# A nanobody against a bacterial flavin reductase-like protein

The surface this nanobody covers is a largely polar patch where a helix, neighboring strands and loops come together. It belongs to a bacterial flavin reductase-like domain-containing protein. The structures and outcomes here express what a structure prediction model makes of the interface, and none was measured in a lab.

Target sequence: MTNTELGPEALSIDERTQFRQAVSQFATGIAVVSVQAENTAEVHGMTINSFTSVSLDPPTVLISLKSGRTHGLIRNHLRFGVSVLHDEQVGLSALFSGKAPADSRPEFVVPNHSPVLRSALAWFECEVQQQVDIHDHTLFIARVTASGCVQGAPLLFFSSRYHRRQSWS

Starting nanobody: QVQLVESGGGLVQAGGSLRLSCAASGISGRINSMAWYRQDPGKQRALVARINSFGLTYYDDSVKGRFTISRDNAKNTVHLQMNSLKPEDTAVYYCNAWVGGESRHYWGQGTQVTVSS

Predicted complex (target, then binder):
């Protein structure tokens, strides 16, 4: 197979598979990005593993989010919540990845301005400071205006699979 | 008492320009964002442009490249520079201030913009 099939900017199937496999070796937590729609109580969210702490002072985070409804609402409102999932919340990860029944009803709270999951391991309220469009994703660099956490074990993601803390010792 | 006072609306020929201004007073908390909305008869208010306290902006696709929102945080004032106006831009325009700590939107009384062909 040659690199001429899809043009000079595209990866071959083997190259895309190798890239995905390599990226999957970078262990992460799992988070849900959430935003409330204007003029309704409805909350939209998306599961991500792209959450990064950028700066402590001032407190700043980065997420990478694919185009879609949650992405569009963040561009409109310029704010969002992030909820880091604990190891018993695989179901919430599935829900916000579009892999669970739509009639599920996760519980959100709004500490000051953006929805976060009530039972999250950690949560962040974020105000967008900068955004950079990259292909079908946007990098949102955001100031953290409030945050909190509880004691617990994280939901882990490695080799394209969910893991719990107990399976690592 | 919170008041948002718009100014700068009026009648203009297509291709012309207007500058809307809105001053917010009586707000004791932080204004997280300010925005301009428009309302057509029989429809809900629709977001035209928003600017947050960091100066990051959002524009509806129909106005990108023609309208510019700006904000003076010290004066709690927001402006909408409207260039290359079209008859479709005719609407009542409302100023909005969002105060995140209160989860509260404040609204102006609206200013008419009319673009004649």
């Amino acid at each position: 197979m040659t690199n001429t099939e899809l043009g000079p900017e595209a990866l071959s199937i083997d190259e895309r598979t190798q890239f995905r496999q390599a990226v999957s070796q970078f262990a992460t937590g799992i988070a849900v990005v959430s935003v409330q729609a204007e003029n309704t109580a409805e909350v939209h969210g998306m599961t991500i593993n792209s959450f990064t702490s950028v700066s402590l002072d001032p407190p700043t985070v980065l997420i990478s989010l694919k185009s879609g409804r949650t992405h569009g609402l963040i561009r409109n409102h310029l704010r969002f919540g992030v909820s880091v999932l604990h190891d018993e919340q695989v179901g919430l990860s599935a829900l916000f990845s579009g892999k669970a029944p739509a009639d599920s009803r996760p519980e959100f709270v709004v500490p000051n301005h953006s929805p976060v999951l009530r039972s999250a391991l950690a949560w962040f309220e974020c105000e967008v400071q900068q955004q950079v469009d990259i292909h079908d994703h946007t990098l949102f660099i955001a100031r953290v205006t409030a945050s909190g956490c509880v004691q617990g074990a994280p939901l882990l993601f490695f080799s394209s699979r969910y893991h719990r803390r107990q399976s690592w010792s | 008492q919170v008041q948002l006072v718009e100014s700068g609306g009026g009648l203009v020929q297509a291709g012309g320009s207007l500058r809307l201004s809105c001053a917010a007073s009586g707000i004791s908390g932080r204004i997280n964002s300010m925005a301009w909305y428009r309302q057509d008869p029989g429809k809900q208010r629709a977001l035209v442009a928003r600017i947050n306290s960091f100066g990051l902006t959002y524009y509806d696709d129909s106005v990108k490249g023609r309208f510019t929102i700006s904000r003076d945080n010290a004066k709690n004032t927001v402006h909408l520079q409207m260039n290359s106006l079209k008859p479709e831009d005719t609407a009542v325009y409302y100023c909005n201030a969002w105060v995140g700590g209160e989860s509260r939107h404040y609204w102006g009384q609206g200013t008419q913009v009319t673009v004649s062909s």

Numbering is sequential along each chain, with no antibody scheme. Initially, the nanobody's CDR1 meets target E127, CDR2 spans the helix at R75–H77 and the strand at E127–Q131, and CDR3 reaches R79, N112 and H113. Substitutions are always in the nanobody, and each mutant is made from and compared with the best design so far.

## L56→T, Y58→V, G100→T, S103→I

What do four β-branched side chains do? L56 rests on target L78, V128 and Q131, and Y58 on R75 and N76. G100 grazes target N112 and H113, while S103 hydrogen-bonds to N112's backbone.

Predicted binding is weaker, so the starting design stays. T56 hydrogen-bonds to target Q129's backbone but leaves V128 and Q131, and V58 adds L78. T100 has no steady partner, and I103 trades its hydrogen bond for packing on V110. Smaller CDR2 side chains may cover the target less well, though no substitution is isolated.

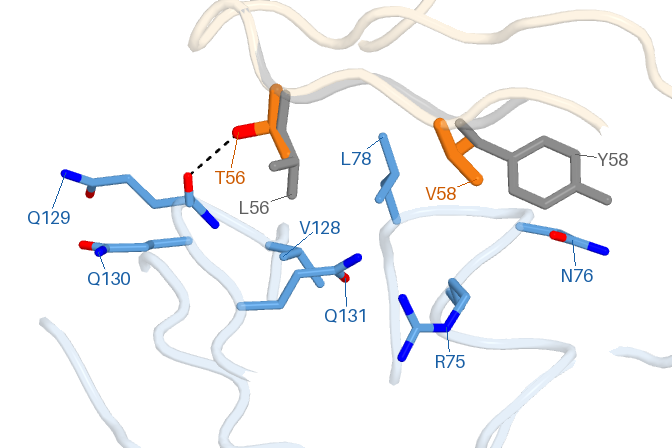
L56→T and Y58→V near target R75, N76, L78 and V128–Q131, with old side chains gray, new ones orange and target residues blue. Only one of the repeated predictions is pictured each time, with dashes for its possible hydrogen bonds; the discussion ignores those that don't recur across predictions.

## W98→F, G101→R

How does CDR3 take a smaller ring and a positive charge? W98 lies against target R79 and H113, and G101 has no steady contact.

The pair is predicted to be advantageous and is carried forward. F98 keeps the same partners and R101 only brushes target N112, so the contacts do not explain the gain.

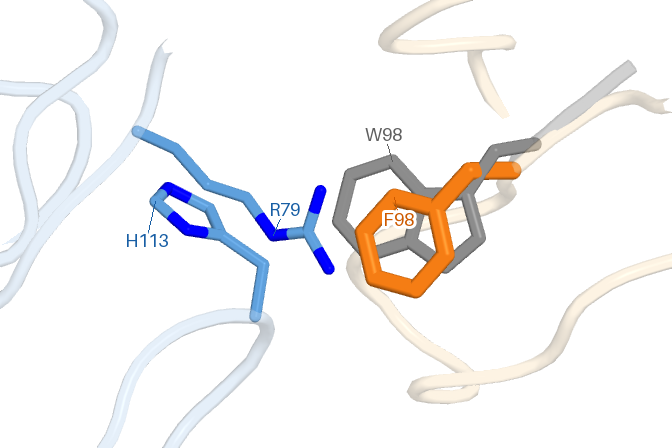
W98→F beside target R79 and H113.

## N32→H

Can histidine stand in for N32, which hydrogen-bonds to target E127?

It is predicted to be neutral and is not kept. H32 makes the same bond, suggesting that either donor serves this carboxylate.

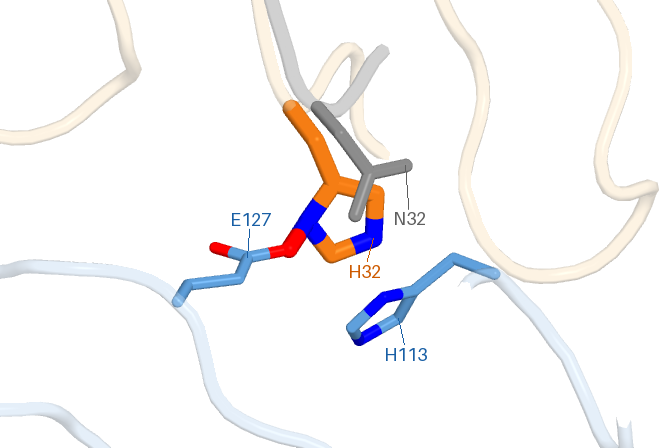
N32→H with target H113 and E127.

## L56→Q, Y58→W

What if L56, on target L78, V128 and Q131, turns polar while Y58, which packs on R75 and N76 and hydrogen-bonds to N76, grows?

This is computed to be highly unfavorable. No reliable binding arrangement emerges. Glutamine may suit the nonpolar contacts poorly, or tryptophan may crowd the helix.

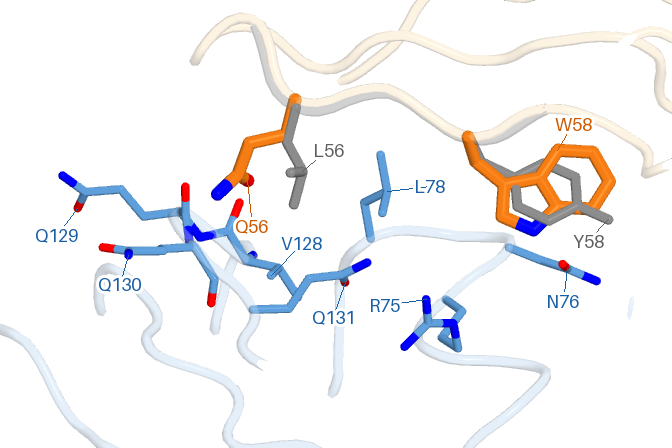
L56→Q and Y58→W laid onto the earlier pose, near target R75, N76, L78 and V128–Q131.

## G29→E

Does a negative charge matter at G29, which has no steady target contact?

The substitution is predicted to be tolerated, without gain, and is set aside. E29 also stays clear of the target, which probably explains the indifference.

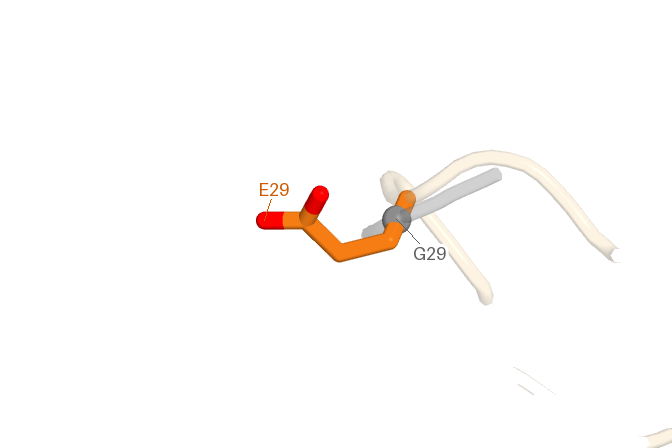
G29→E, with no target residue close enough to draw.

## S28→T, G29→E, E102→L, S103→G

What comes of changing the interface's edges? S28 and G29 lack steady contacts, E102 grazes target N112, and S103 now only brushes V110 and N112.

The combination is predicted to improve binding and becomes the best design so far. T28 and E29 remain unengaged, L102 skims target N112, and G103 forms a backbone-to-backbone hydrogen bond with it. Glycine's flexibility may help, but credit cannot be assigned, and G29→E alone made no clear difference.

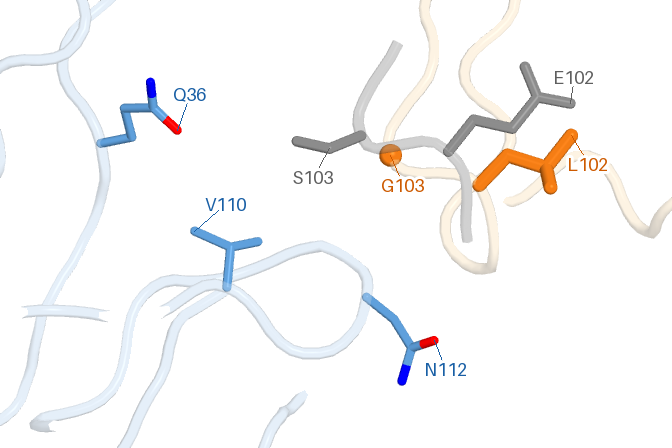
S103→G and E102→L near target Q36, V110 and N112.

## G100→A

Is there room for a methyl group where G100 barely reaches target N112 and H113?

Predicted binding is about the same, and glycine stays. A100 packs on target H113, a contact perhaps too small to matter.

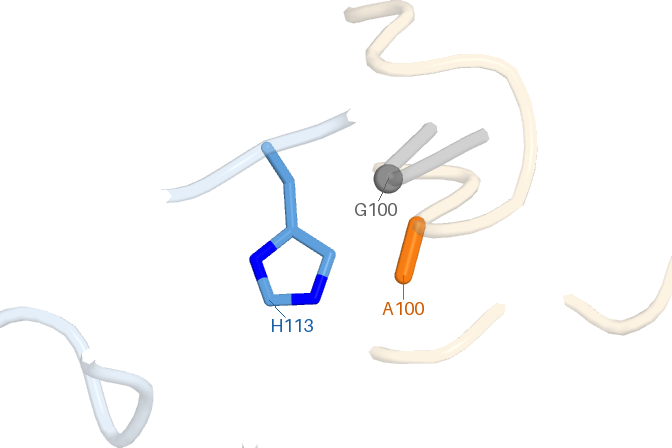
G100→A beside target H113.

## S53→N, F54→I, R101→Y, L102→D

How do changes across CDR2 and CDR3 fare? S53 hydrogen-bonds to target E127, F54 lies on E127, Q129 and R143, and R101 and L102 skim N112.

Together they are predicted to be severely damaging. The model cannot place the nanobody confidently. The CDR2 changes are the likelier cause, since they replace firmer contacts.

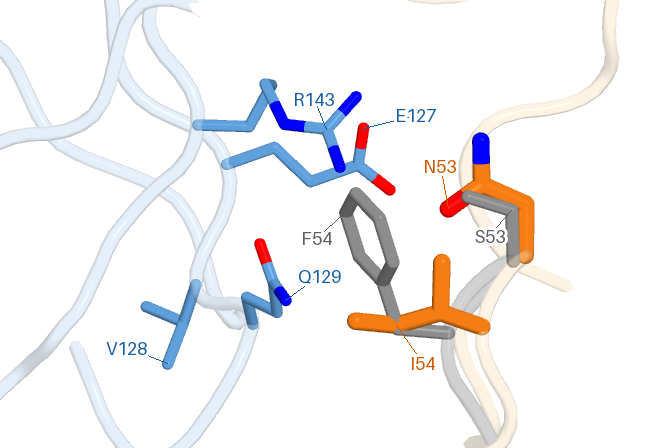
F54→I and S53→N laid onto the earlier pose, near target E127–Q129 and R143.

## N52→R

Can arginine replace N52, which sits against target L78 and hydrogen-bonds to V128's backbone?

Predicted binding is much weaker, with no dependable pose. Despite the acidic target E127 nearby, arginine is probably too long for a spot where a short amide reaches the backbone.

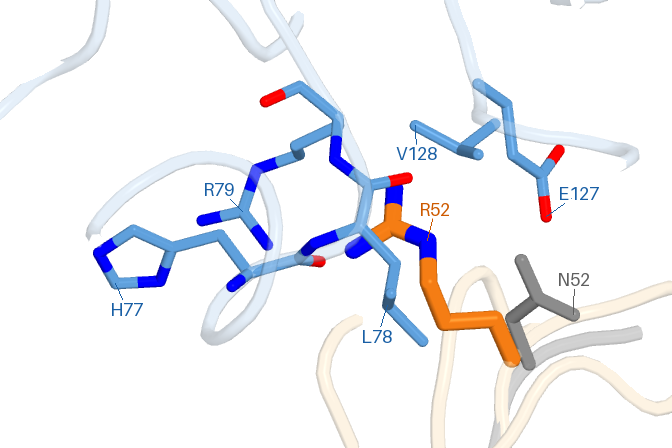
N52→R laid onto the earlier pose, among target H77–R79, E127 and V128.

## L56→R, Y58→F, F98→M, G100→P

What happens when several packing residues change together? L56 covers target L78, V128 and Q131, Y58 meets R75 and N76, F98 meets R79 and H113, and G100 grazes N112 and H113.

The set is predicted to be strongly deleterious. Its placement is too uncertain to read contacts from. A charge on a nonpolar patch, a lost ring at 98 or a proline-constrained loop could each contribute.

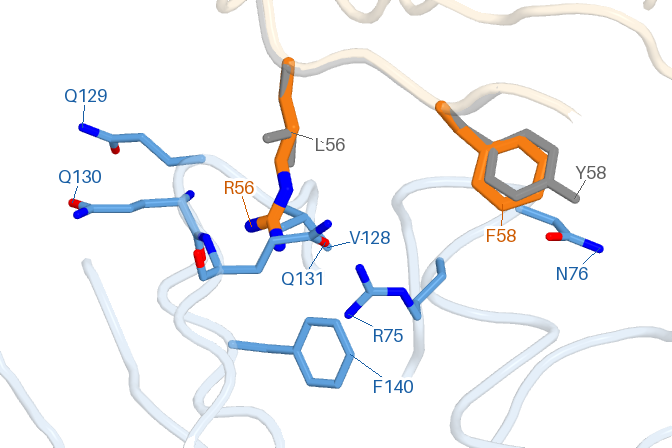
L56→R and Y58→F laid onto the earlier pose, near target R75, N76, V128–Q131 and F140.

## N52→V, L56→E

Can polar and nonpolar character trade places? N52 and L56 both touch target L78; N52 also bonds to V128's backbone, while L56 packs on V128 and Q131.

The exchange is predicted to impair binding sharply, and no convincing complex forms. Valine's side chain cannot hydrogen-bond, and glutamate would bring charge against nonpolar residues, so either may be responsible.

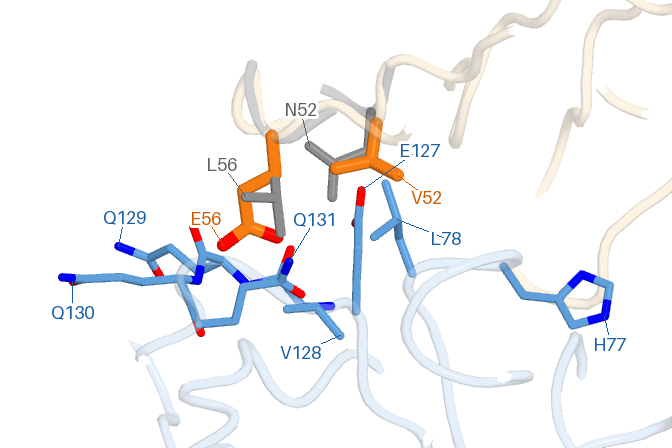
L56→E and N52→V laid onto the earlier pose, near target H77, L78 and E127–Q131.

## T28→S, F54→N, G100→A, L102→E

What follows when a ring becomes an amide alongside three peripheral changes? F54 rests on target E127, Q129 and R143. T28 has no steady partner, G100 skims N112 and H113, and L102 brushes N112.

This mutant is computed to be very unfavorable, and its pose is unresolved. Losing F54 is the leading suspect, since G100→A was tolerated alone and the other two restore starting residues.

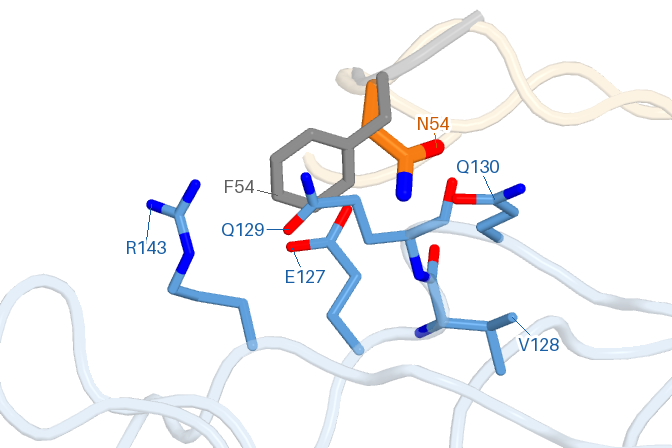
F54→N laid onto the earlier pose, near target E127–Q130 and R143.

## N52→W, F54→H, L56→S, G100→N

Can CDR2's bulk be redistributed? N52 binds target V128's backbone, F54 covers E127, Q129 and R143, and L56 covers L78, V128 and Q131. In CDR3, G100 grazes N112 and H113.

Predicted binding is far weaker, with no trustworthy placement. Tryptophan may overfill position 52, while histidine and serine offer less nonpolar surface.

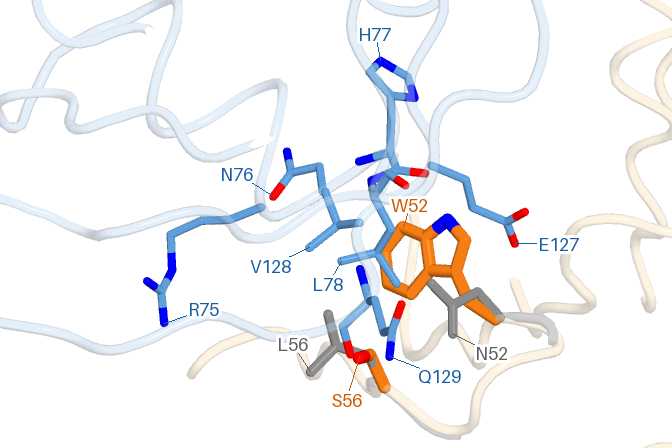
N52→W and L56→S laid onto the earlier pose, near target R75–L78 and E127–Q129.

## S53→N

Will an amide serve where S53 hydrogen-bonds to target E127?

Alone, this substitution is predicted to be highly damaging. The model finds no secure pose, suggesting that serine's small size matters as well as its hydrogen bond. This change could by itself account for the earlier mutant containing it.

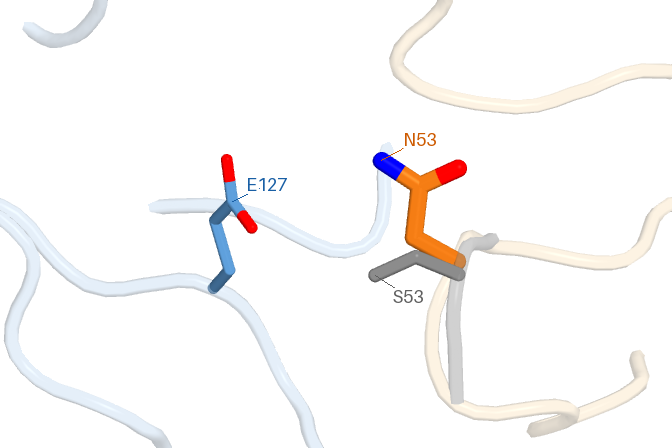
S53→N beside target E127.

## F54→N, L56→I, R101→K, G103→S

How does an amide at 54 fare with milder companions? F54 lies on target E127, Q129 and R143, and L56 on L78, V128 and Q131. R101 brushes target N112, and G103 bonds to its backbone.

The group is predicted to impair binding greatly, leaving the pose uncertain. Suspicion again falls on the missing ring, although isoleucine's branching could also disturb packing.

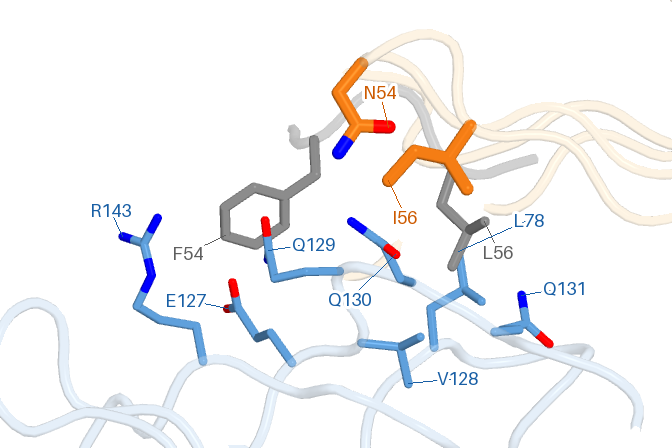
L56→I and F54→N laid onto the earlier pose, near target L78, E127–Q131 and R143.

## G100→H

What does a polar ring do at G100, which hardly touches target N112 and H113?

It is predicted to be beneficial and is carried forward. H100 packs on target R79, H113 and E127, apparently filling space beyond alanine's reach. Elsewhere, nanobody R50 adds a hydrogen bond to target N76 and L56 reaches Q129, though R30 approaches the like-charged target R143.

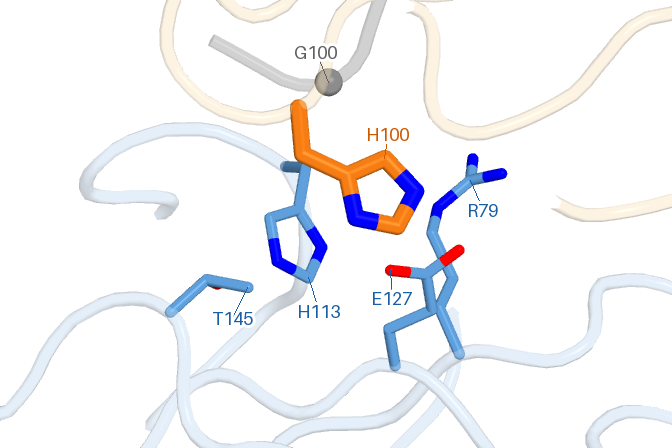
G100→H among target R79, H113, E127 and T145.

## F54→G, R101→K

What if F54, now on target E127, V128, Q129 and R143, loses its side chain while R101, grazing N112, becomes lysine?

Predicted binding is much weaker, and the nanobody has no credible placement. Lysine preserves the charge at a marginal contact, so the lost ring is the more plausible cause.

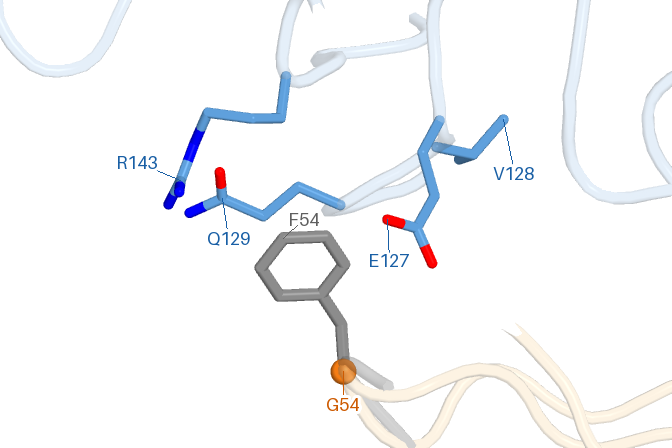
F54→G laid onto the earlier pose, near target E127–Q129 and R143.

## What this target wants

The best design overall carries S28→T, G29→E, W98→F, G100→H, G101→R, E102→L and S103→G. Its modelled interface is confident, and its predicted binding is far stronger than the starting design's.

Final nanobody: QVQLVESGGGLVQAGGSLRLSCAASGITERINSMAWYRQDPGKQRALVARINSFGLTYYDDSVKGRFTISRDNAKNTVHLQMNSLKPEDTAVYYCNAFVHRLGRHYWGQGTQVTVSS

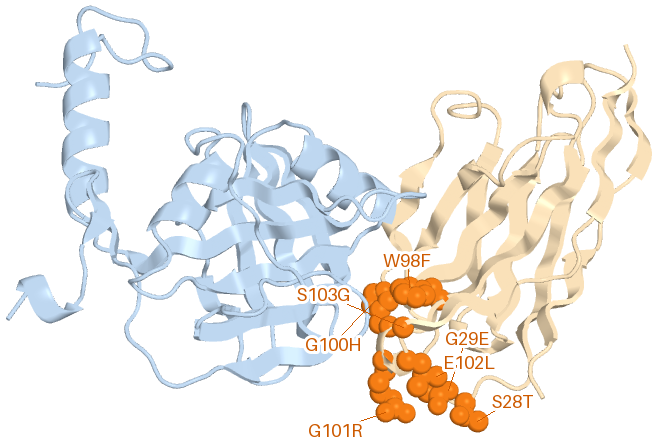
The final complex, with the target pale blue, the nanobody pale orange and side chains that differ from the start as orange spheres.

The predictions favor keeping CDR2 intact. They call for short polar side chains at N52 and S53, bonding to target V128's backbone and to E127. They also favor an aromatic F54 across target E127–Q129 and R143, a nonpolar L56 against L78 and V128, and Y58 on the helix, although these three were only changed alongside other residues.

Around that core, nanobody R50 bonds to target N76 and framework Y37 to E38; neither was varied. Position 32 accepts asparagine or histidine as a donor to target E127. In CDR3, the predictions favor rings against target R79 and H113, with phenylalanine at 98 and histidine at 100. Positions 28, 29 and 101–103 appear freer to vary.

The changes to avoid, by these predictions, are larger side chains at 52 or 53 and, less certainly, loss of the phenyl ring at 54 or polar and charged residues at 56.